# Substitutions in a minibinder against an HTH MarR-type domain-containing protein

The target was an HTH MarR-type domain-containing protein from Hyphomicrobiales.

Target sequence: MFEIFRIHGRINTLGDRFSAGTGLTGARWRVLGSTLPEPKQVPQIARERGLTRQSVQQIANSLVEDGLAKFIENERHKSSKLLAPTALGRKTVLQLNGRYPALANSIARDCTAAELKAATVLLTKLSKRLDDEI

Starting binder: SAKEEFYRRFKRIAEKFGDEYVAAVLQYAKDHLDFLGGESPNYSDEDIEILVESMIEDLRKNQ

A model of the two together, with the target as the first chain:
């Protein structure tokens, strides 16, 4: 269990370093990236990315202030807005996504495909079990 | 599948660049298809061009 906490902290630090100079932190990259397929509500992004609603709202407001995202009308729920990327925000995310494969290969250099697959299955099972407890 | 269709479009666009790193770009796309194609199946051709260009620049800077 402590290894999961350590990996989580290191992934966050690495994401911030990786995104440095782009105007995106790791969390900003993940929130904005989630909107590329379609505009989404803040609560939806929070569920999909495992972040709190308050954290996602703060990130979304910051992205809008910096011109990387915008809120648009939600035709189904007029009281709630959808977060969408601007053209600049979309390009910025895509540029980071293009740099990710080399970083991922570097991190996984000493891992086999079988190890990574097994770890993914295990973490998925644990995540589902933890959802039942909360 | 959506991932196979994404890879076909990606390959078509990447090969048009004619860059010395295109073979490496295609290998990266193949190895990371879940990340690149799985969450964003609605990429336009322009989006894929940005992605390819970014991969080429990253490979060039890190070599």
């Amino acid at each position: 269990m402590f290894e999961i906490f350590r990996i989580h902290g290191r992934i966050n630090t690495l994401g911030d370093r990786f995104s440095a100079g782009t105007g995106l932190t790791g969390a900003r990259w993940r929130v904005l990236g989630s909107t590329l397929p379609e505009p989404k509500q803040v609560p939806q992004i929070a569920r999909e990315r495992g972040l709190t609603r308050q954290s996602v709202q703060q990130i979304a407001n910051s992205l809008v202030e910096d011109g990387l995202a915008k809120f648009i009308e939600n035709e189904r729920h007029k009281s709630s807005k959808l977060l969408a990327p601007t053209a600049l925000g979309r390009k910025t995310v895509l540029q980071l996504n293009g740099r990710y494969p080399a970083l991922a290969n570097s991190i996984a250099r000493d891992c086999t495909a079988a190890e990574l697959k097994a770890a993914t299955v295990l973490l998925t099972k644990l995540s589902k079990r933890l959802d039942d407890e909360i | 599948s959506a991932k196979e269709e994404f890879y076909r479009r990606f390959k078509r666009i990447a090969e048009k660049f004619g860059d010395e790193y295109v073979a490496a770009v295609l290998q990266y796309a193949k190895d990371h298809l879940d990340f690149l194609g799985g969450e964003s199946p609605n990429y336009s051709d322009e989006d894929i061009e940005i992605l390819v260009e970014s991969m080429i620049e990253d490979l060039r800077k890190n070599q």

All structures and outcomes here were computed predictions, and binding was never measured.

## Candidate 1: Tyr28Trp/Glu39Val/Ile50Gln/Ser54Thr

In the starting binder, the first baseline, Tyr28 rested on target Pro101 and Ala102, and Glu39 formed a salt bridge with target Arg49. Ile50 lay against target Lys91 and Leu94, while Ser54 touched target Gln95 and Gly98 and hydrogen-bonded to the Gln95 backbone.

The four substitutions gave a large predicted loss. The binder could not be placed reliably, leaving no new contacts to explain it.

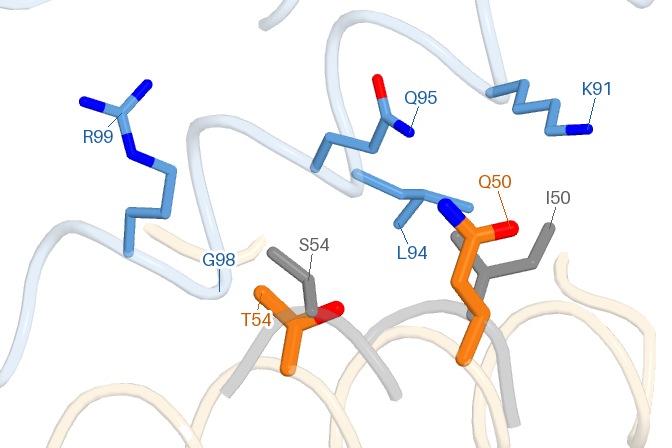
Ser54Thr and Ile50Gln near target Lys91, Leu94, Gln95 and Gly98, with old side chains gray, new ones orange and target residues blue. Here and below, any dashes link polar atoms that lie close in one sampled model; the text goes by what most predictions agree on, which may be fewer bonds.

## Candidate 2: Phe35Tyr/Glu39Ala

This pair added a hydroxyl to Phe35, which sat against target Asn97 and Tyr100, and removed the loop carboxylate paired with target Arg49.

It scored far below the baseline. Tyr35 kept target Tyr100 but lost Asn97, and Ala39 made no lasting contact. The hydroxyl may have been hard to accommodate, though its effect was not separated from that of Glu39Ala.

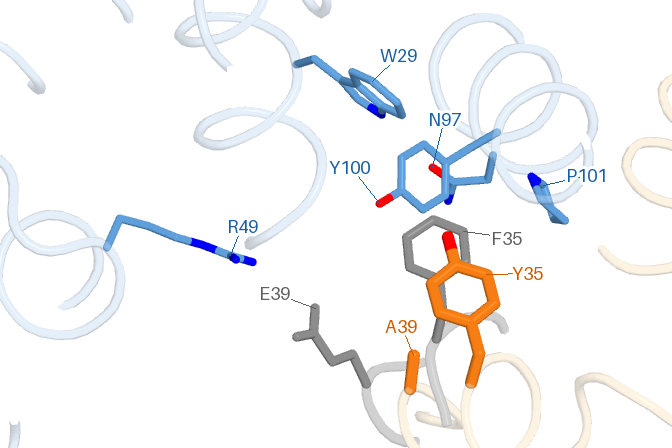
Phe35Tyr and Glu39Ala with target Arg49, Asn97 and Tyr100.

## Candidate 3: Tyr28Trp/Ser40Ile

Tyr28, on helix 2 over target Pro101 and Ala102, received a larger ring. Loop residue Ser40, which only grazed target Leu36 and Pro37, became hydrophobic.

The modelled interface deteriorated sharply, and no dependable binding mode emerged. Both Trp28 designs had now fared badly, suggesting that an indole was too bulky there, although neither tested it alone.

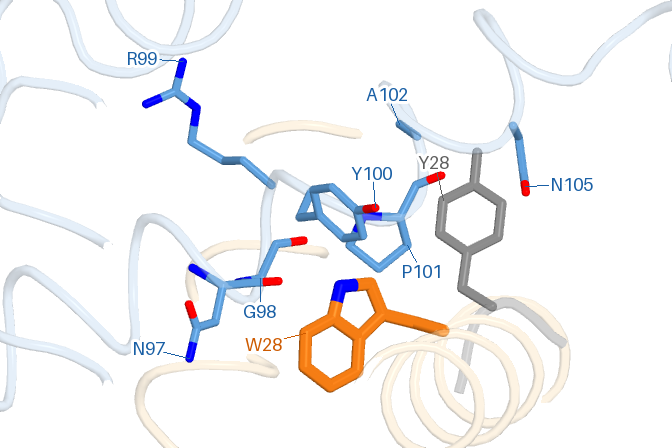
Tyr28Trp, overlaid on the baseline pose, near target Pro101, Ala102 and Asn105.

## Candidate 4: Phe35Leu/Asp47Gln

Phe35 gave up the ring it presented to target Asn97 and Tyr100. On helix 3, a neutral amide replaced Asp47, which touched target Leu94 and formed a salt bridge with target Arg90.

The pair was predicted to be strongly deleterious, with the binder's position unresolved. Glutamine cannot supply an ion pair and leucine lacks a flat aromatic face, so either could have contributed.

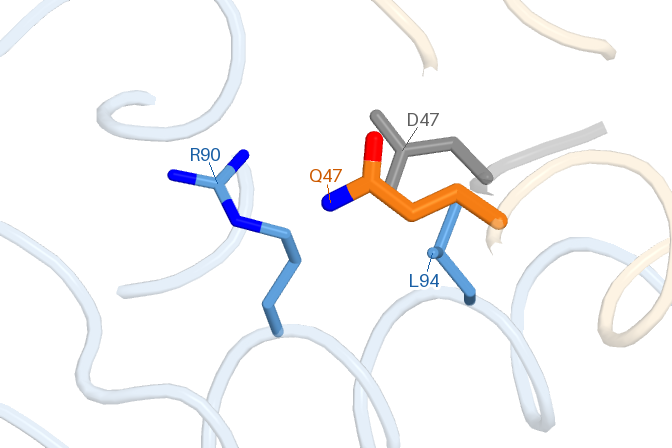
Asp47Gln beside target Arg90 and Leu94.

## Candidate 5: Tyr28Leu/Glu39Lys

Leucine replaced the tyrosine lying on target Pro101 and Ala102, and lysine reversed the charge facing target Arg49.

This candidate underperformed badly in silico and gave no trustworthy complex. Repulsion between Lys39 and the target arginine was a plausible cause, but the result could not establish whether Leu28 itself was tolerated.

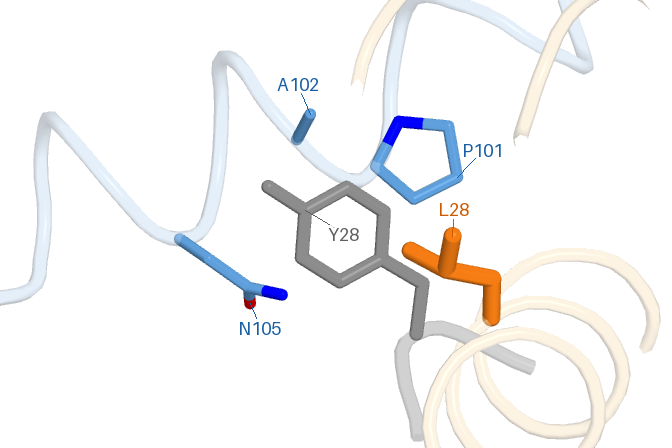
Tyr28Leu with target Pro101, Ala102 and Asn105.

## Candidate 6: His32Tyr/Glu39Gln

His32, on helix 2, leaned on target Pro101 and hydrogen-bonded to its backbone and to target Asn105. Its substitution came with neutralization of Glu39, the partner of target Arg49.

A large predicted loss followed. Tyr32 touched and hydrogen-bonded to target Asn97 instead, while binder Phe35 lost its contact with that residue. The longer phenol probably could not reproduce the imidazole's hydrogen-bond geometry. Gln39 had no persistent partner and may also have contributed.

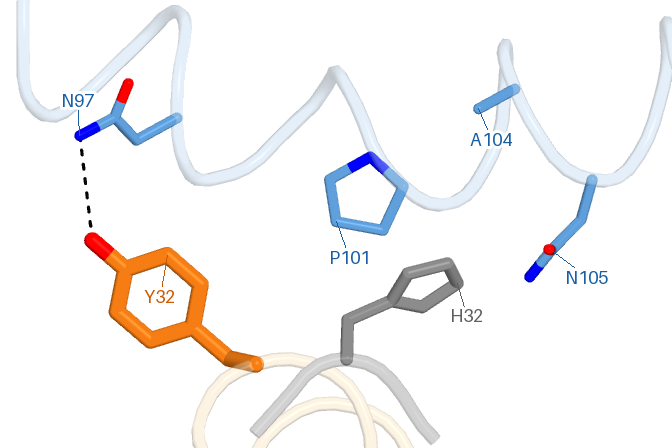
His32Tyr among target Asn97, Pro101 and Asn105.

## Candidate 7: Tyr43Ser/Asp47Thr/Ser54Thr/Met55Phe

Loop residue Tyr43 covered target Leu36 and Leu94, and Asp47 paired with target Arg90. Further along helix 3, Ser54 bonded to the target Gln95 backbone, and both it and Met55 lay against target Gly98.

The combination scored far below the baseline, without a reliable placement. It removed a hydrophobic cover and a charge while adding bulk opposite a glycine, where helices can approach closely. Any of these might have hurt.

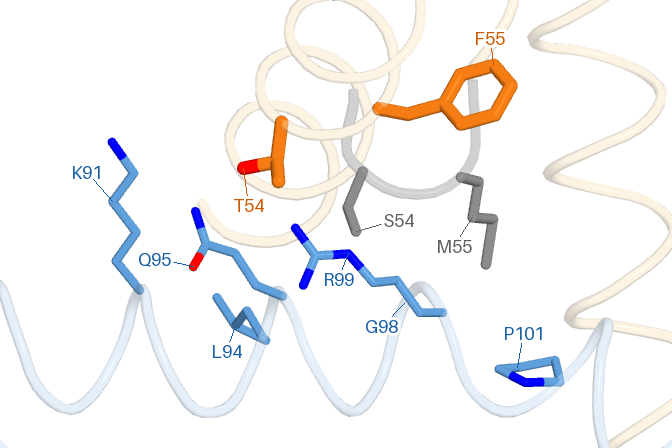
Ser54Thr and Met55Phe near target Gln95, Gly98 and Pro101.

## Candidate 8: His32Tyr/Phe35His/Glu39His/Leu51Lys

These substitutions altered His32 at target Pro101 and Asn105, Phe35 at target Asn97 and Tyr100, Glu39 at target Arg49, and Leu51 at target Asn97.

The modelled interface deteriorated greatly, and its geometry became uncertain. Putting polar or charged groups at two hydrophobic positions may have added a desolvation cost to the loss of His32.

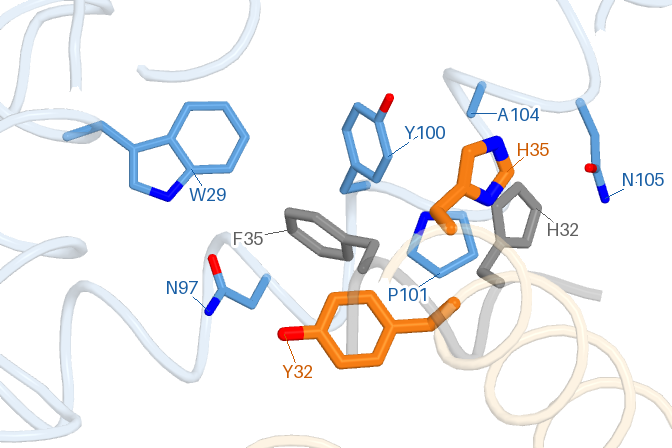
His32Tyr and Phe35His, superposed on the baseline pose, with target Asn97, Tyr100, Pro101 and Asn105.

## Candidate 9: Glu39Gly/Asp58Thr

Glycine removed the loop side chain that reached target Arg49. Threonine replaced Asp58, which rested against target Arg99 from helix 3.

The result was a predicted gain, and this became the baseline. Gly39 only brushed target Pro37, and Thr58 still touched target Arg99. Elsewhere, binder Leu36 gained a contact with target Pro101, and Ile50 with target Gln95.

The salt bridge was therefore dispensable in this setting. Glycine may have allowed a loop conformation unavailable to the other residues tried there, but Thr58 could equally have been responsible.

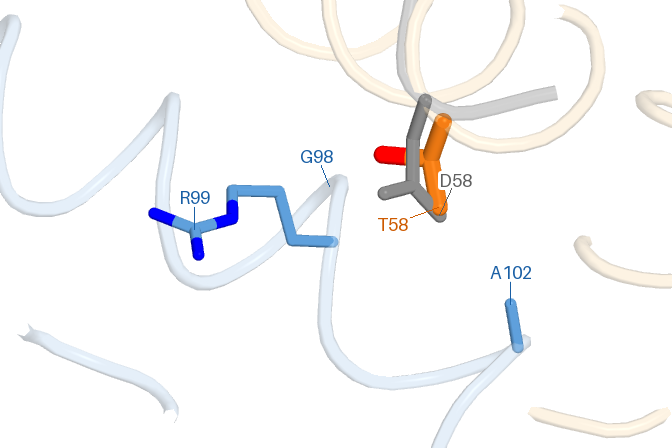
Asp58Thr with target Gly98, Arg99 and Ala102.

## Candidate 10: Gln27Arg/Asn42Ala

Gln27, on helix 2, had no regular contact with the target, whereas Asn42 in the loop hydrogen-bonded to the backbone of target Pro37.

Replacing both was predicted to be neutral, so the baseline was kept. Arg27 found no stable partner. Ala42 sat against target Pro37 and used its own backbone to hydrogen-bond to target Arg90. Phe35 also reached target Trp29, and Met55 target Pro101. These contacts may simply have offset the lost bond.

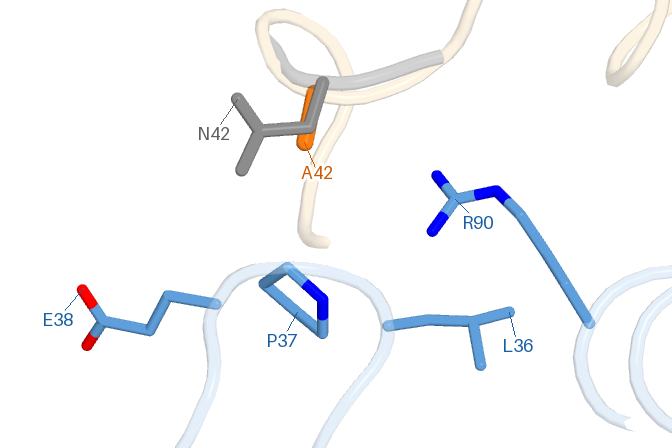
Asn42Ala near target Leu36, Pro37 and Arg90.

## Candidate 11: Phe35Tyr/Leu36Phe/Tyr43Asp/Ser54Asn

Three binder residues grew: Phe35 at target Asn97 and Tyr100, Leu36 at target Pro101, and Ser54 at target Gln95 and Gly98. Aspartate replaced Tyr43 over target Leu36 and Leu94.

The set was predicted to be highly deleterious, and no credible arrangement was found. A carboxylate facing two leucines seemed a poor match, though crowding at the other positions was also possible.

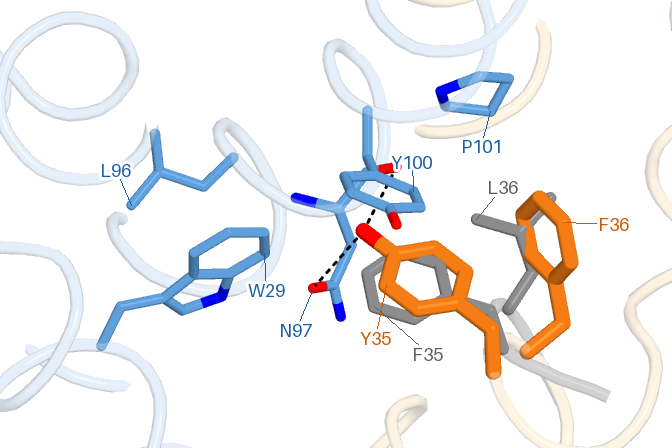
Binder Phe35Tyr and Leu36Phe beside target Trp29, Asn97, Tyr100 and Pro101.

## Candidate 12: Leu36Met/Tyr43Asp/Ile50Val/Leu51Ala

Methionine replaced binder Leu36 at target Pro101, and Tyr43 again lost the ring covering target Leu36 and Leu94. Ile50, against target Lys91, Leu94 and Gln95, was shortened, as was Leu51, against target Leu94 and Asn97.

This design underperformed the baseline by a wide margin in silico. Its contacts could not be assigned, but stripping hydrophobic surface from around target Leu94 was a likely cause.

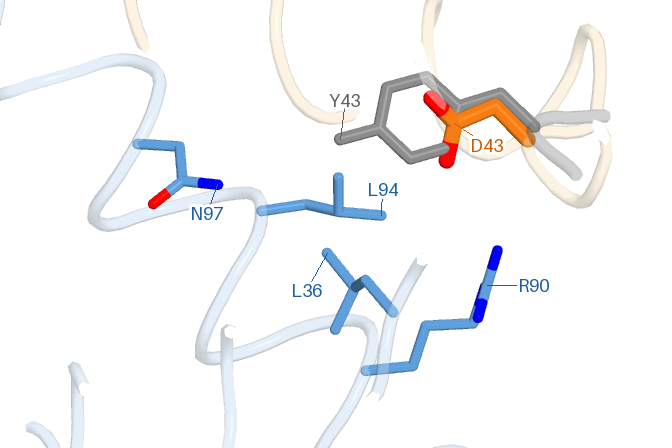
Tyr43Asp, placed on the baseline pose, with target Leu36, Arg90 and Leu94.

## Candidate 13: His32Thr/Tyr43Trp

His32, which touched target Pro101 and hydrogen-bonded to target Asn105, became smaller. Tyr43, on target Leu36 and Leu94, became larger.

The predicted loss was large. Thr32 retained target Pro101 without the hydrogen bond, and Trp43 retained only target Leu94. Binder Leu36 moved from target Pro101 to Asn97, and Ile50 lost target Gln95. Threonine was perhaps too short to reach its partner, and the indole may have shifted the binder.

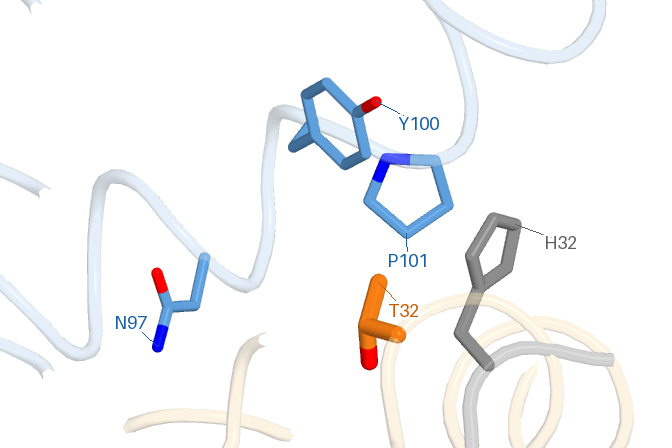
His32Thr, with the old binder overlaid on the new pose, near target Asn97, Tyr100 and Pro101.

## Candidate 14: Phe35Tyr/Leu51Ala

Both original residues bordered target Asn97, with Phe35 also meeting target Tyr100 and Leu51 meeting target Leu94.

The pair scored far below the baseline and yielded no well-defined complex. Every design containing either substitution had done poorly, consistent with a need for snug nonpolar packing here, although neither was isolated.

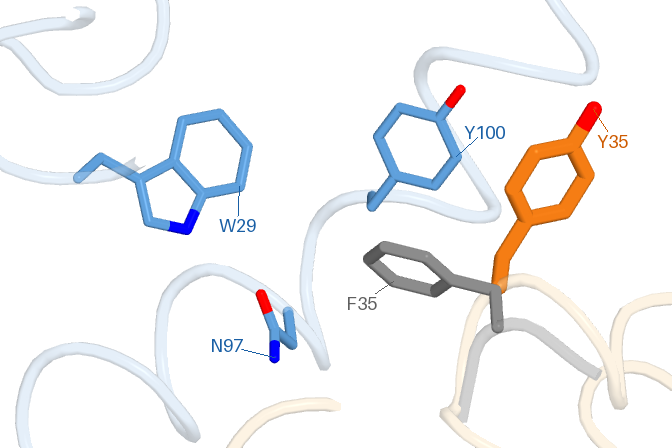
Phe35Tyr with target Trp29, Asn97 and Tyr100.

## Candidate 15: Leu36Trp/Gly39Trp/Asp47Gln/Met55Thr

Tryptophans replaced binder Leu36, on target Pro101, and Gly39, which skimmed target Pro37. Asp47 lost the charge facing target Arg90, and Met55, over target Gly98, became short and branched.

The modelled interface deteriorated severely, leaving the docking geometry in doubt. The indoles might have crowded helix 2 and the loop, and the missing ion pair offered another explanation.

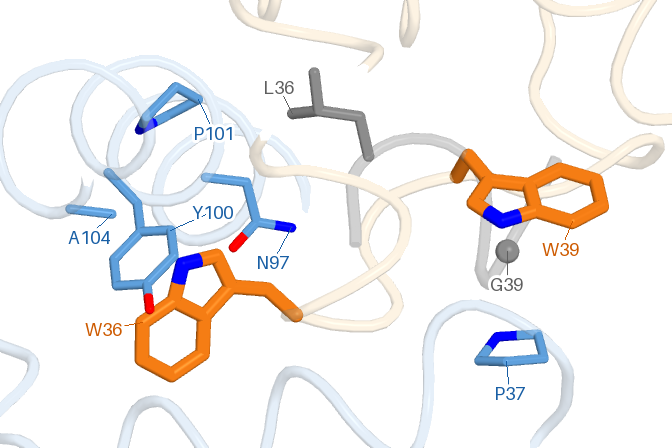
Binder Leu36Trp and Gly39Trp, superposed on the baseline pose, near target Pro37, Tyr100 and Pro101.

## Candidate 16: Ile50Lys/Leu51Val

On helix 3, Ile50 spanned target Lys91, Leu94 and Gln95, while Leu51 contacted target Leu94 and Asn97.

Their substitution gave a predicted loss, though a milder one than the earlier losses. Both new residues touched only target Leu94. Binder Leu36 lost target Pro101 and Thr58 lost target Arg99, while Phe35 gained target Trp29. Lysine was probably unwelcome beside target Lys91, and valine may have lacked leucine's reach.

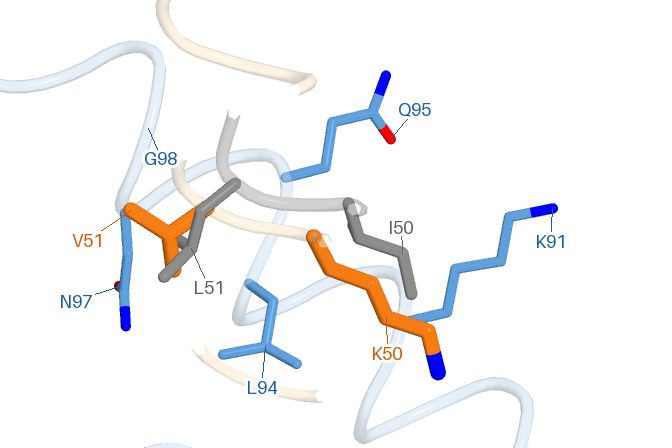
Leu51Val and Ile50Lys with target Lys91, Leu94, Gln95 and Asn97.

## Candidate 17: Tyr28Leu/Pro41Glu/Asn42Ala/Leu59Ala

Tyr28 lay on target Pro101 and Ala102, and Asn42 bonded to the target Pro37 backbone. Neither Pro41 in the loop nor Leu59 on helix 3 consistently met the target.

This candidate outperformed the baseline in silico and replaced it. Leu28 kept both of tyrosine's contacts, suggesting that a ring was unnecessary. Ala42 again touched target Pro37 and made a backbone hydrogen bond to target Arg90. Glu41 and Ala59 had no lasting partners, and Thr58 lost target Arg99.

These contacts did not clearly explain the gain, since Asn42Ala had also appeared in a neutral pair and Tyr28Leu in a deleterious one.

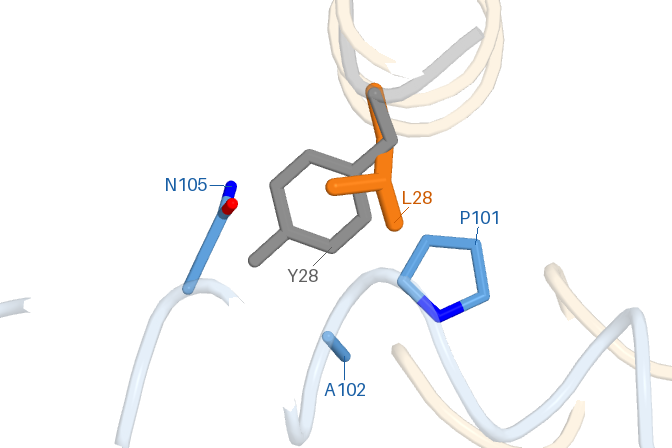
Tyr28Leu beside target Pro101, Ala102 and Asn105.

## Tyr28Leu/Glu39Gly/Pro41Glu/Asn42Ala/Asp58Thr/Leu59Ala

The best design carried the substitutions of candidates 9 and 17. It scored above the starting binder, with a confidently modelled interface.

Final binder: SAKEEFYRRFKRIAEKFGDEYVAAVLQLAKDHLDFLGGGSEAYSDEDIEILVESMIETARKNQ

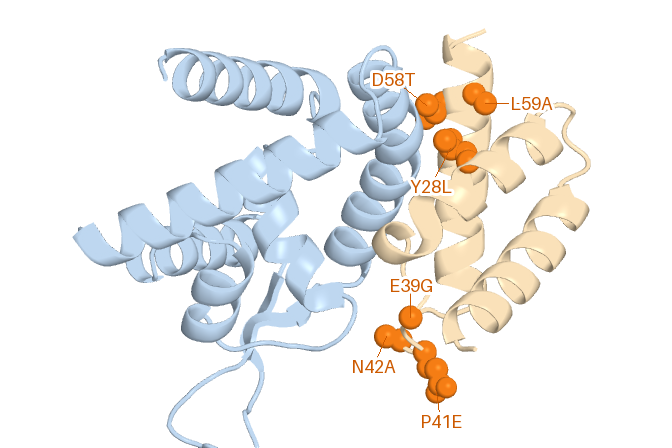
The final complex, with the target pale blue, the binder pale orange and side chains that differ from the start as orange spheres.

## What the predictions favored

On binder helix 2, the predictions favored leucines at 28 and 36 against target Pro101, a histidine at 32 bonding to target Asn105, and a phenylalanine at 35 against target Trp29, Asn97 and Tyr100.

A second hydrophobic cluster placed binder Tyr43, Ile50 and Leu51 around target Leu94, with acidic Asp47 alongside to pair with target Arg90. Small, polar Ser54 bonded to the target Gln95 backbone and, with flexible Met55, covered target Gly98. In the loop, the preferred design had glycine at 39 and alanine at 42, and needed no salt bridge to target Arg49.

Because substitutions always came in groups, the warnings remained inferences. The predictions argued against charged or shorter residues at binder positions 43, 50 and 51, neutralizing Asp47, replacing His32 or Phe35, and adding bulk at 28, 36, 43 or 54.